The target is a BetI-type transcriptional repressor C-terminal domain-containing protein from Microbacterium.

Target sequence: MTTAADDVLQLGIVERNLDRRELVRMFSIVSAEATDPGHEAHDWLRQRYARVIADYAGAIAADRAAGRIDPPVGDDTALAALVITGWEGVQIRWLADDSDPVAAMSLLLSSALRPRAA

Starting nanobody, numbered sequentially along the chain: QVQLQESGGGLVQAGGSLRLSCAASGHTSSINAIGWFRQAPGKEREFVGAIVWAKDYTSYADSVKDRFTISRDNAKNTVYLEMNNLKPEDTAVYYCAALQSKIIFPFLPEWYAYWGQGTQVTVSS

Structure prediction before any mutation:
């Protein structure tokens, strides 16, 4: 699976992954199949979301406390979930029609997290 | 505050190599990533690559992947951009930038808080 990409998300890093098309496709297929509670990877998927969302929420909380962002929503866990699932959706669309995931993520992040200019 | 100073730009023949340096000073402990961006006349600034302090993770634009390498020297608070097999289309002003966010977006320039003044790289045929 996309172990390196998973590590990047756990460190709060948003990576383009445009040069890793095959890995993104495999991850997307396995994740979609694992939504079935009877699938052997179901617990892995559930634990992955719990882990990645918690780590990302911590990164959001740190940036909020430092004044680097001013999200309009106070629920950092909900914001983290939005960013992670949005990132995954943007990648699936890119696989399907070669849309630009960078532009989509830029819009999502600026709207949801509202970075403050230095 | 963080201050960034680029050096190492210049004129080089196509196929040649050049190494840029980005020296950071000030509150450098707050840096989570250094990114390199470039801007050619009449074009928008574009992402070149970045190094993230966590695990020294590196990310590159497709146009420079396998030709450019980013590394850092923690003792000198300096990040390097090694540019090999240079092409005329690499001609641009190169900027380094510092990212303080814990949510690291290496390819998005609007998330970088501090910027150097830039160094000119010109690749002649």
């Amino acid at each position: 699976m996309t172990t390196a990409a998973d590590d990047v998300l756990q460190l709060g890093i948003v990576e383009r992954n445009l040069d890793r098309r095959e890995l993104v496709r495999m991850f997307s297929i396995v994740s979609a199949e694992a939504t079935d509670p009877g699938h052997e990877a179901h617990d892995w998927l559930r634990q992955r979301y719990a882990r990645v969302i918690a780590d990302y929420a911590g990164a959001i909380a740190a940036d909020r406390a430092a004044g680097r962002i001013d999200p309009p929503v106070g629920d950092d866990t909900a914001l983290a979930a939005l960013v992670i699932t949005g990132w995954e959706g943007v990648q699936i669309r890119w696989l399907a029609d070669d849309s630009d995931p960078v532009a989509a993520m830029s819009l999502l992040l600026s709207s949801a997290l509202r970075p403050r200019a230095a | 505050q963080v201050q960034l100073q680029e050096s190492g730009g210049g004129l080089v023949q196509a196929g040649g190599s050049l190494r840029l340096s980005c020296a950071a000073s000030g509150h450098t402990s707050s840096i989570n990533a250094i990114g390199w961006f470039r801007q050619a006349p009449g074009k928008e600034r574009e992402f070149v690559g970045a190094i993230v302090w966590a695990k020294d993770y590196t990310s590159y634009a497709d146009s420079v992947k396998d030709r450019f390498t980013i590394s850092r020297d923690n003792a000198k608070n300096t990040v390097y951009l090694e540019m090999n097999n240079l092409k005329p289309e690499d001609t641009a002003v190169y900027y380094c930038a510092a990212l303080q966010s814990k949510i690291i977006f290496p390819f998005l320039p609007e998330w970088y808080a501090y910027w150097g003044q830039g160094t000119q790289v010109t690749v002649s045929s």

All structures here are computed, and each mutation's effect on binding is a computational prediction rather than a measurement.

The first step, Ile103Ser in the nanobody's CDR3, is strongly disfavored by the calculation. In the parent sequence, Ile103 nestles among the target's Tyr56, Ala59, Ile60 and Leu113, while its backbone hydrogen-bonds to target Asp63. The serine variant cannot be placed reliably on the target. A small polar side chain probably leaves this hydrophobic patch unfilled.

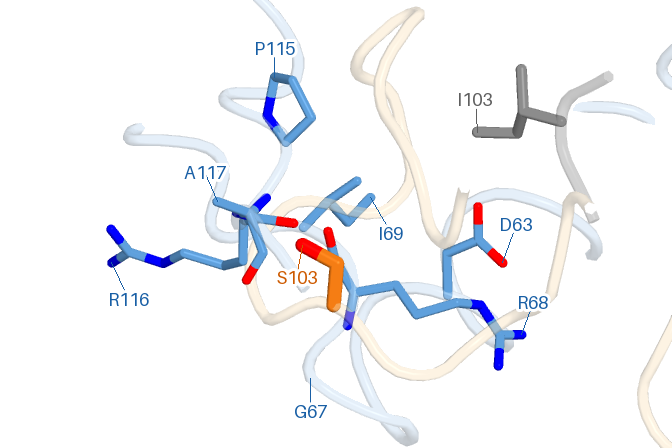
Ile103Ser overlaid on the parent's pose near target Asp63, Arg68 and Ile69, with the old side chain gray, the new one orange and target residues blue. Throughout, dashed lines are the polar contacts of just the one model drawn; the text follows the consensus of the predictions, so the two can differ.

Phe105Ile, two residues along CDR3, gives a much poorer predicted binder. The phenylalanine rests against the target's Val14 and Leu109, and with isoleucine no dependable binding mode emerges. Both side chains are hydrophobic, so the loss suggests that the reach and flat shape of the ring matter.

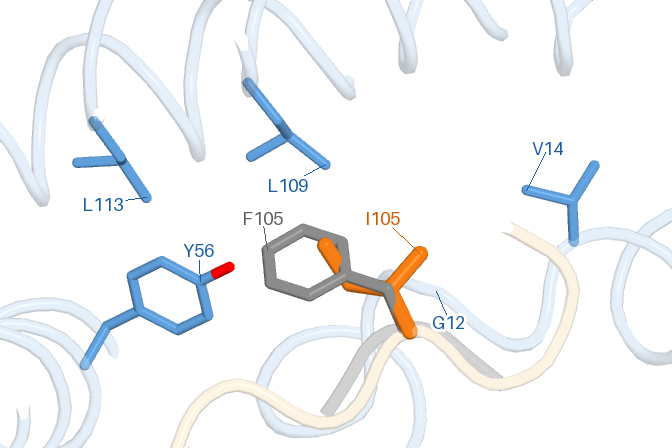
Phe105Ile with target Val14, Tyr56, Leu109 and Leu113.

Ile103Val is computed to be highly unfavorable. Valine keeps isoleucine's branching and nonpolar character and is just one carbon smaller, yet the model no longer settles on a trustworthy complex. Together with the serine result, this suggests that the patch around target Tyr56 and Leu113 needs the full length of the isoleucine.

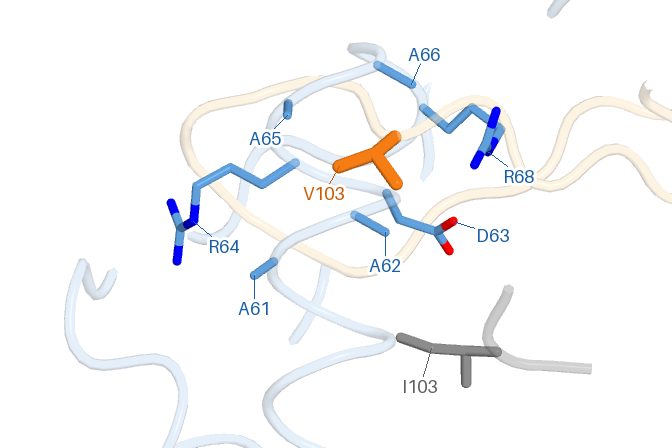
Ile103Val overlaid on the parent's pose, beside target Ala62, Asp63 and Arg68.

With Ile104Met, also in CDR3, predicted binding falls sharply. Ile104 makes backbone-to-backbone hydrogen bonds with the target's Gly12 and Val14 and lays its side chain against target Ile13. The variant's placement is uncertain. Methionine has the same backbone groups, but β-branched isoleucine favors an extended conformation and may hold them in position better.

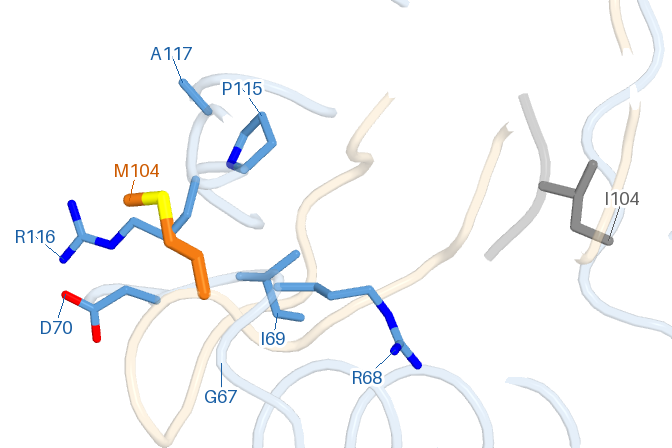
Ile104Met overlaid on the parent's pose, near target Arg68, Ile69 and Pro115.

The calculation heavily disfavors the neighboring mutation Lys102Gly. The lysine leans on target Ala59 and Ala62 and hydrogen-bonds through its backbone to target Asp63, whereas the glycine variant yields no credible pose. Glycine removes the side-chain contact and adds flexibility, either of which could unsettle this stretch of CDR3.

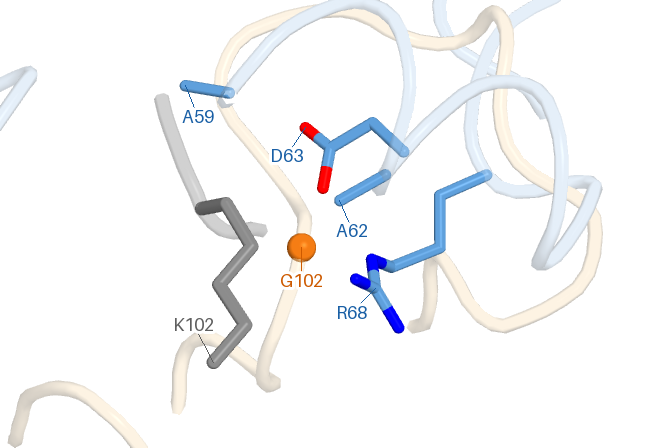
Lys102Gly overlaid on the parent's pose, with target Ala59, Ala62, Asp63 and Arg68.

Phe107Ser, further along CDR3, makes a poorer predicted binder. The ring spans the target's Val14, Glu15, Arg16 and Val102, while serine only grazes Glu15 and Val102. The nanobody also moves. In CDR2, Val52, Lys55 and Tyr57 lose their respective contacts with target Ile13, Leu11 and Val8, although Tyr57 picks up target Arg16. The ring thus appears to help position the wider interface.

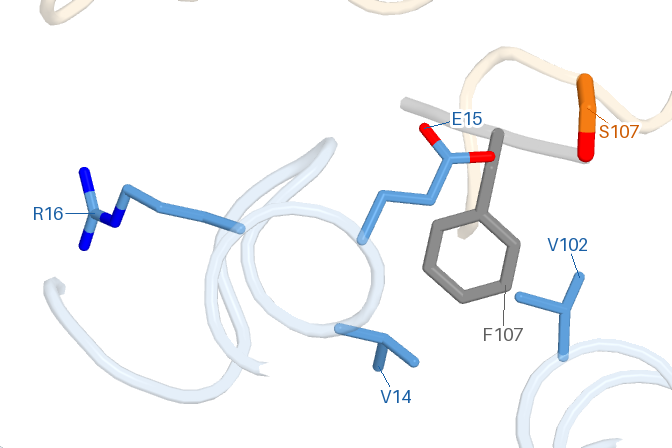
Phe107Ser with target Val14, Glu15, Arg16 and Val102.

At the same position, Phe107Lys is computed to be unfavorable. Lysine is long and could in principle pair with target Glu15, but it merely brushes target Val102. The pose shifts and the same CDR2 contacts disappear, with Tyr57 now meeting target Leu9. A flexible, charged chain seems a poor substitute for a broad nonpolar surface.

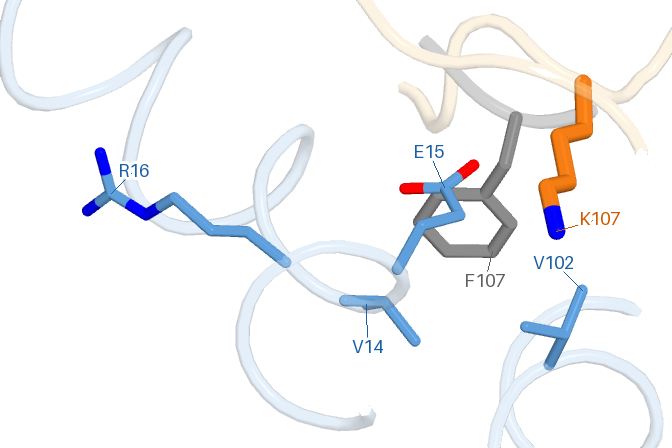
Phe107Lys with target Val14, Glu15, Arg16 and Val102.

Phe107Ile is disfavored by the calculation as well. Isoleucine keeps a proper contact with target Val102 but gives up the ring's other partners, and the nanobody again slips, losing those CDR2 contacts. Across serine, lysine and isoleucine, the simplest inference is that this site prefers a large aromatic group, with hydrophobicity alone being insufficient.

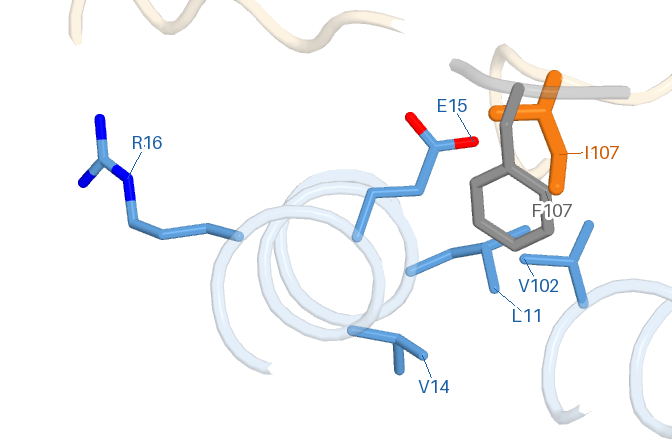
Phe107Ile with target Leu11, Val14, Glu15, Arg16 and Val102.

The next step, Trp111Val in CDR3, produces a far poorer predicted binder. Tryptophan covers a nonpolar surface formed by target Leu109 and Leu113, on a helix, and target Ile69 and Pro115, in loops. No reliable complex is found with valine, which is presumably too small to bridge them.

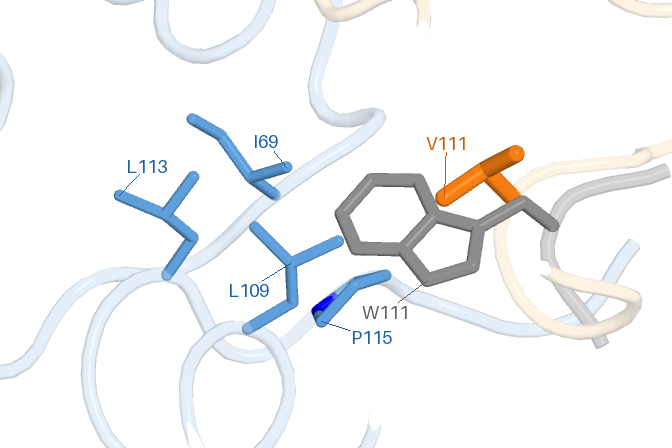
Trp111Val with target Ile69, Leu109, Leu113 and Pro115.

Ser101Gln in CDR3 is strongly disfavored in the computed comparison. The serine hydrogen-bonds to target Asp63, and the glutamine variant has no well-defined position on the target. Glutamine can also donate a hydrogen bond, but its longer side chain may not fit where a short hydroxyl does.

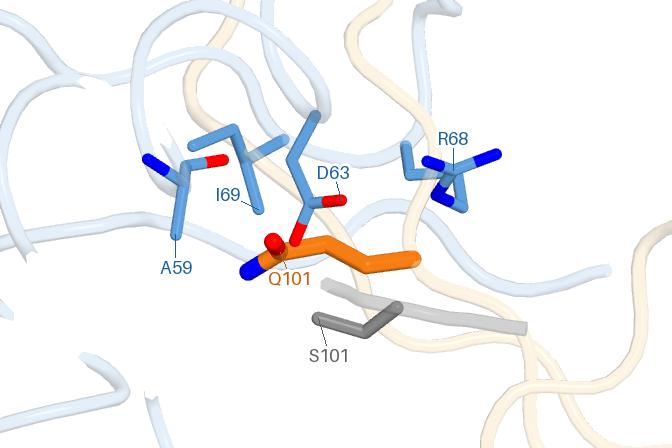
Ser101Gln overlaid on the parent's pose, with target Ala59, Asp63, Arg68 and Ile69.

Ala113Asp, near the end of CDR3, is computed to be unfavorable. The alanine makes only glancing contact with target Ala118, and the aspartate is similarly marginal against target Arg68, forming no salt bridge. As the pose shifts, the nanobody's Tyr57 gains target Arg16 and its Ile103 gains target Ile69. However, Lys55 leaves target Leu11, and Tyr57 loses both target Val8 and its hydrogen bond to target Glu15. Those losses may be the cost, though the local contacts do not explain the movement. The parent sequence is still the starting nanobody.

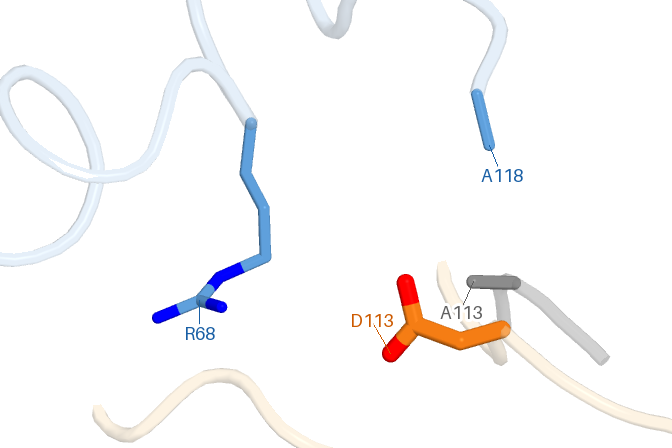
Ala113Asp with target Arg68 and Ala118.

Ser59Arg, in CDR2, is favored by the calculation. Serine hydrogen-bonds to target Glu15, whereas arginine lies along that glutamate and forms a salt bridge with it. Its length and positive charge plausibly suit this acidic helix residue. The pose adjusts too: the nanobody's Tyr57 meets target Arg16, Phe105 meets target Ser106, and Glu110 hydrogen-bonds to target Ser110. The CDR2 contacts with target Val8, Leu11 and Ile13 are lost, as in the Phe107 variants, so they appear expendable when other interactions compensate. Arg59 joins the parent sequence.

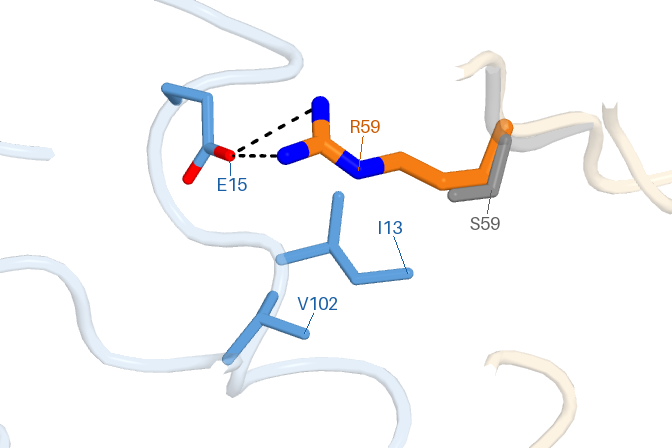
Ser59Arg, with the earlier nanobody overlaid on the new pose, near target Ile13, Glu15 and Val102.

On this new parent, Leu108Thr in CDR3 gives a better predicted binder. Leucine sits against target Ser106, which threonine scarcely reaches, and a shift in pose brings the nanobody's Lys55 against target Thr2. A smaller, more polar residue may suit this spot beside a serine, or may let the nanobody settle differently, but the contacts do not establish the cause. Thr108 is carried forward with Arg59.

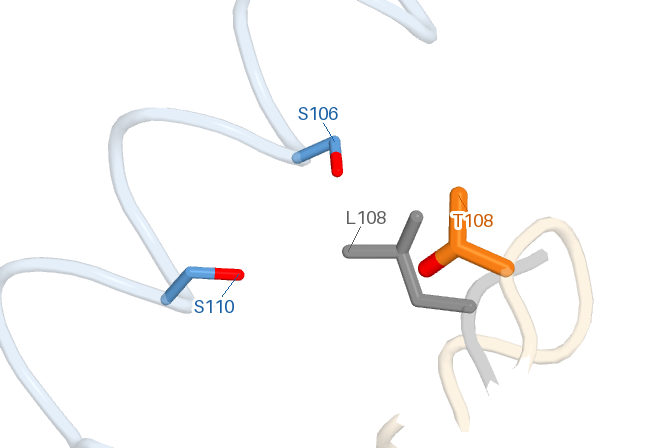
Leu108Thr with target Ser106 and Ser110.

Phe107Lys, now made in the parent sequence carrying both mutations, is computed to be very unfavorable. Here the ring lies against target Leu11 and Val102, and lysine finds no lasting partner. The nanobody shifts, and although Ile103 gains contact with target Asp63, Lys102 loses target Ala59 and its backbone hydrogen bond to Asp63, while Trp111 loses target Leu109. The ring's neighbors have changed, but it still seems to brace the interface, so Phe107 stays.

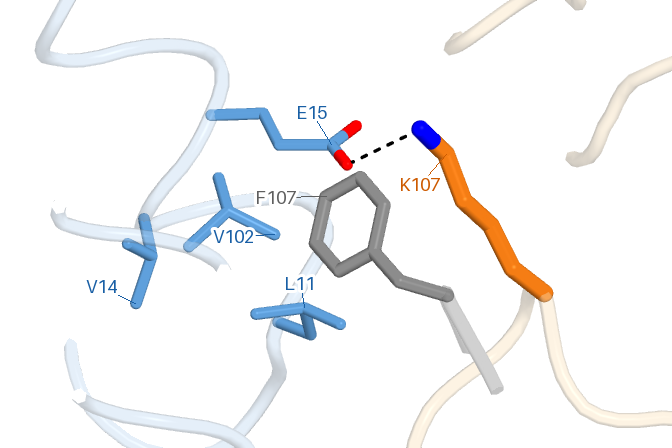
Phe107Lys with target Leu11, Val14, Glu15 and Val102.

Tyr57Asn, in CDR2, leaves predicted binding essentially unchanged. Tyrosine hydrogen-bonds to target Arg16, while asparagine keeps no consistent contact, and the nanobody's Phe107 gains one with target Gly12. The hydrogen bond may contribute little, or the new contact may offset its loss. With no clear gain, the parent sequence keeps Tyr57.

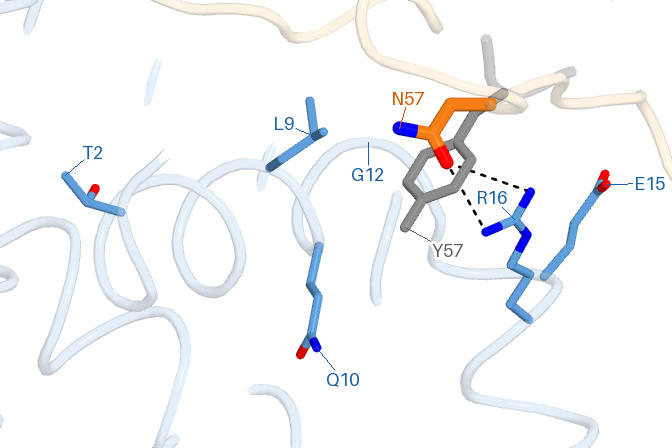
Tyr57Asn with target Thr2, Leu9, Gln10, Gly12, Glu15 and Arg16.

The best design overall combines Ser59Arg and Leu108Thr. It is a far better predicted binder than the starting nanobody, and its interface is modelled with confidence.

Final sequence: QVQLQESGGGLVQAGGSLRLSCAASGHTSSINAIGWFRQAPGKEREFVGAIVWAKDYTRYADSVKDRFTISRDNAKNTVYLEMNNLKPEDTAVYYCAALQSKIIFPFTPEWYAYWGQGTQVTVSS

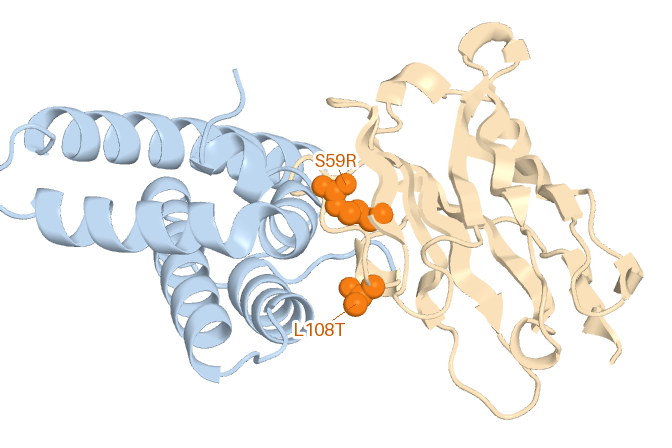
The final complex, with the target pale blue, the nanobody pale orange and the side chains that differ from the start as orange spheres.

Against this target, the predictions favor a CDR3 that covers the nonpolar surfaces with large, closely fitting side chains. In the final model, the nanobody's Ile103 sits among target Tyr56, Ala59, Ile60, Leu109 and Leu113. Phe105 contacts target Val102, Met105, Ser106 and Leu109, Phe107 joins target Leu11 and Val102, and Trp111 covers target Ile69, Leu109, Leu113 and Pro115. Every replacement tried at these positions is disfavored, including smaller hydrophobic ones. Position 104, now against target Gln10, prefers isoleucine to methionine.

Around that core, the predictions favor polar partners for the target's acidic residues: a short hydroxyl at nanobody position 101 and the backbone of Lys102 for target Asp63, and a long, positive arginine at position 59 for target Glu15. That arginine also hydrogen-bonds to the backbone of target Leu11. Threonine is preferred to leucine at nanobody position 108, and position 57 tolerates asparagine. The changes to avoid, by these calculations, are shrinking the hydrophobic anchors, placing a lysine at 107 or an aspartate at 113, lengthening Ser101 to glutamine, and stripping Lys102 down to glycine.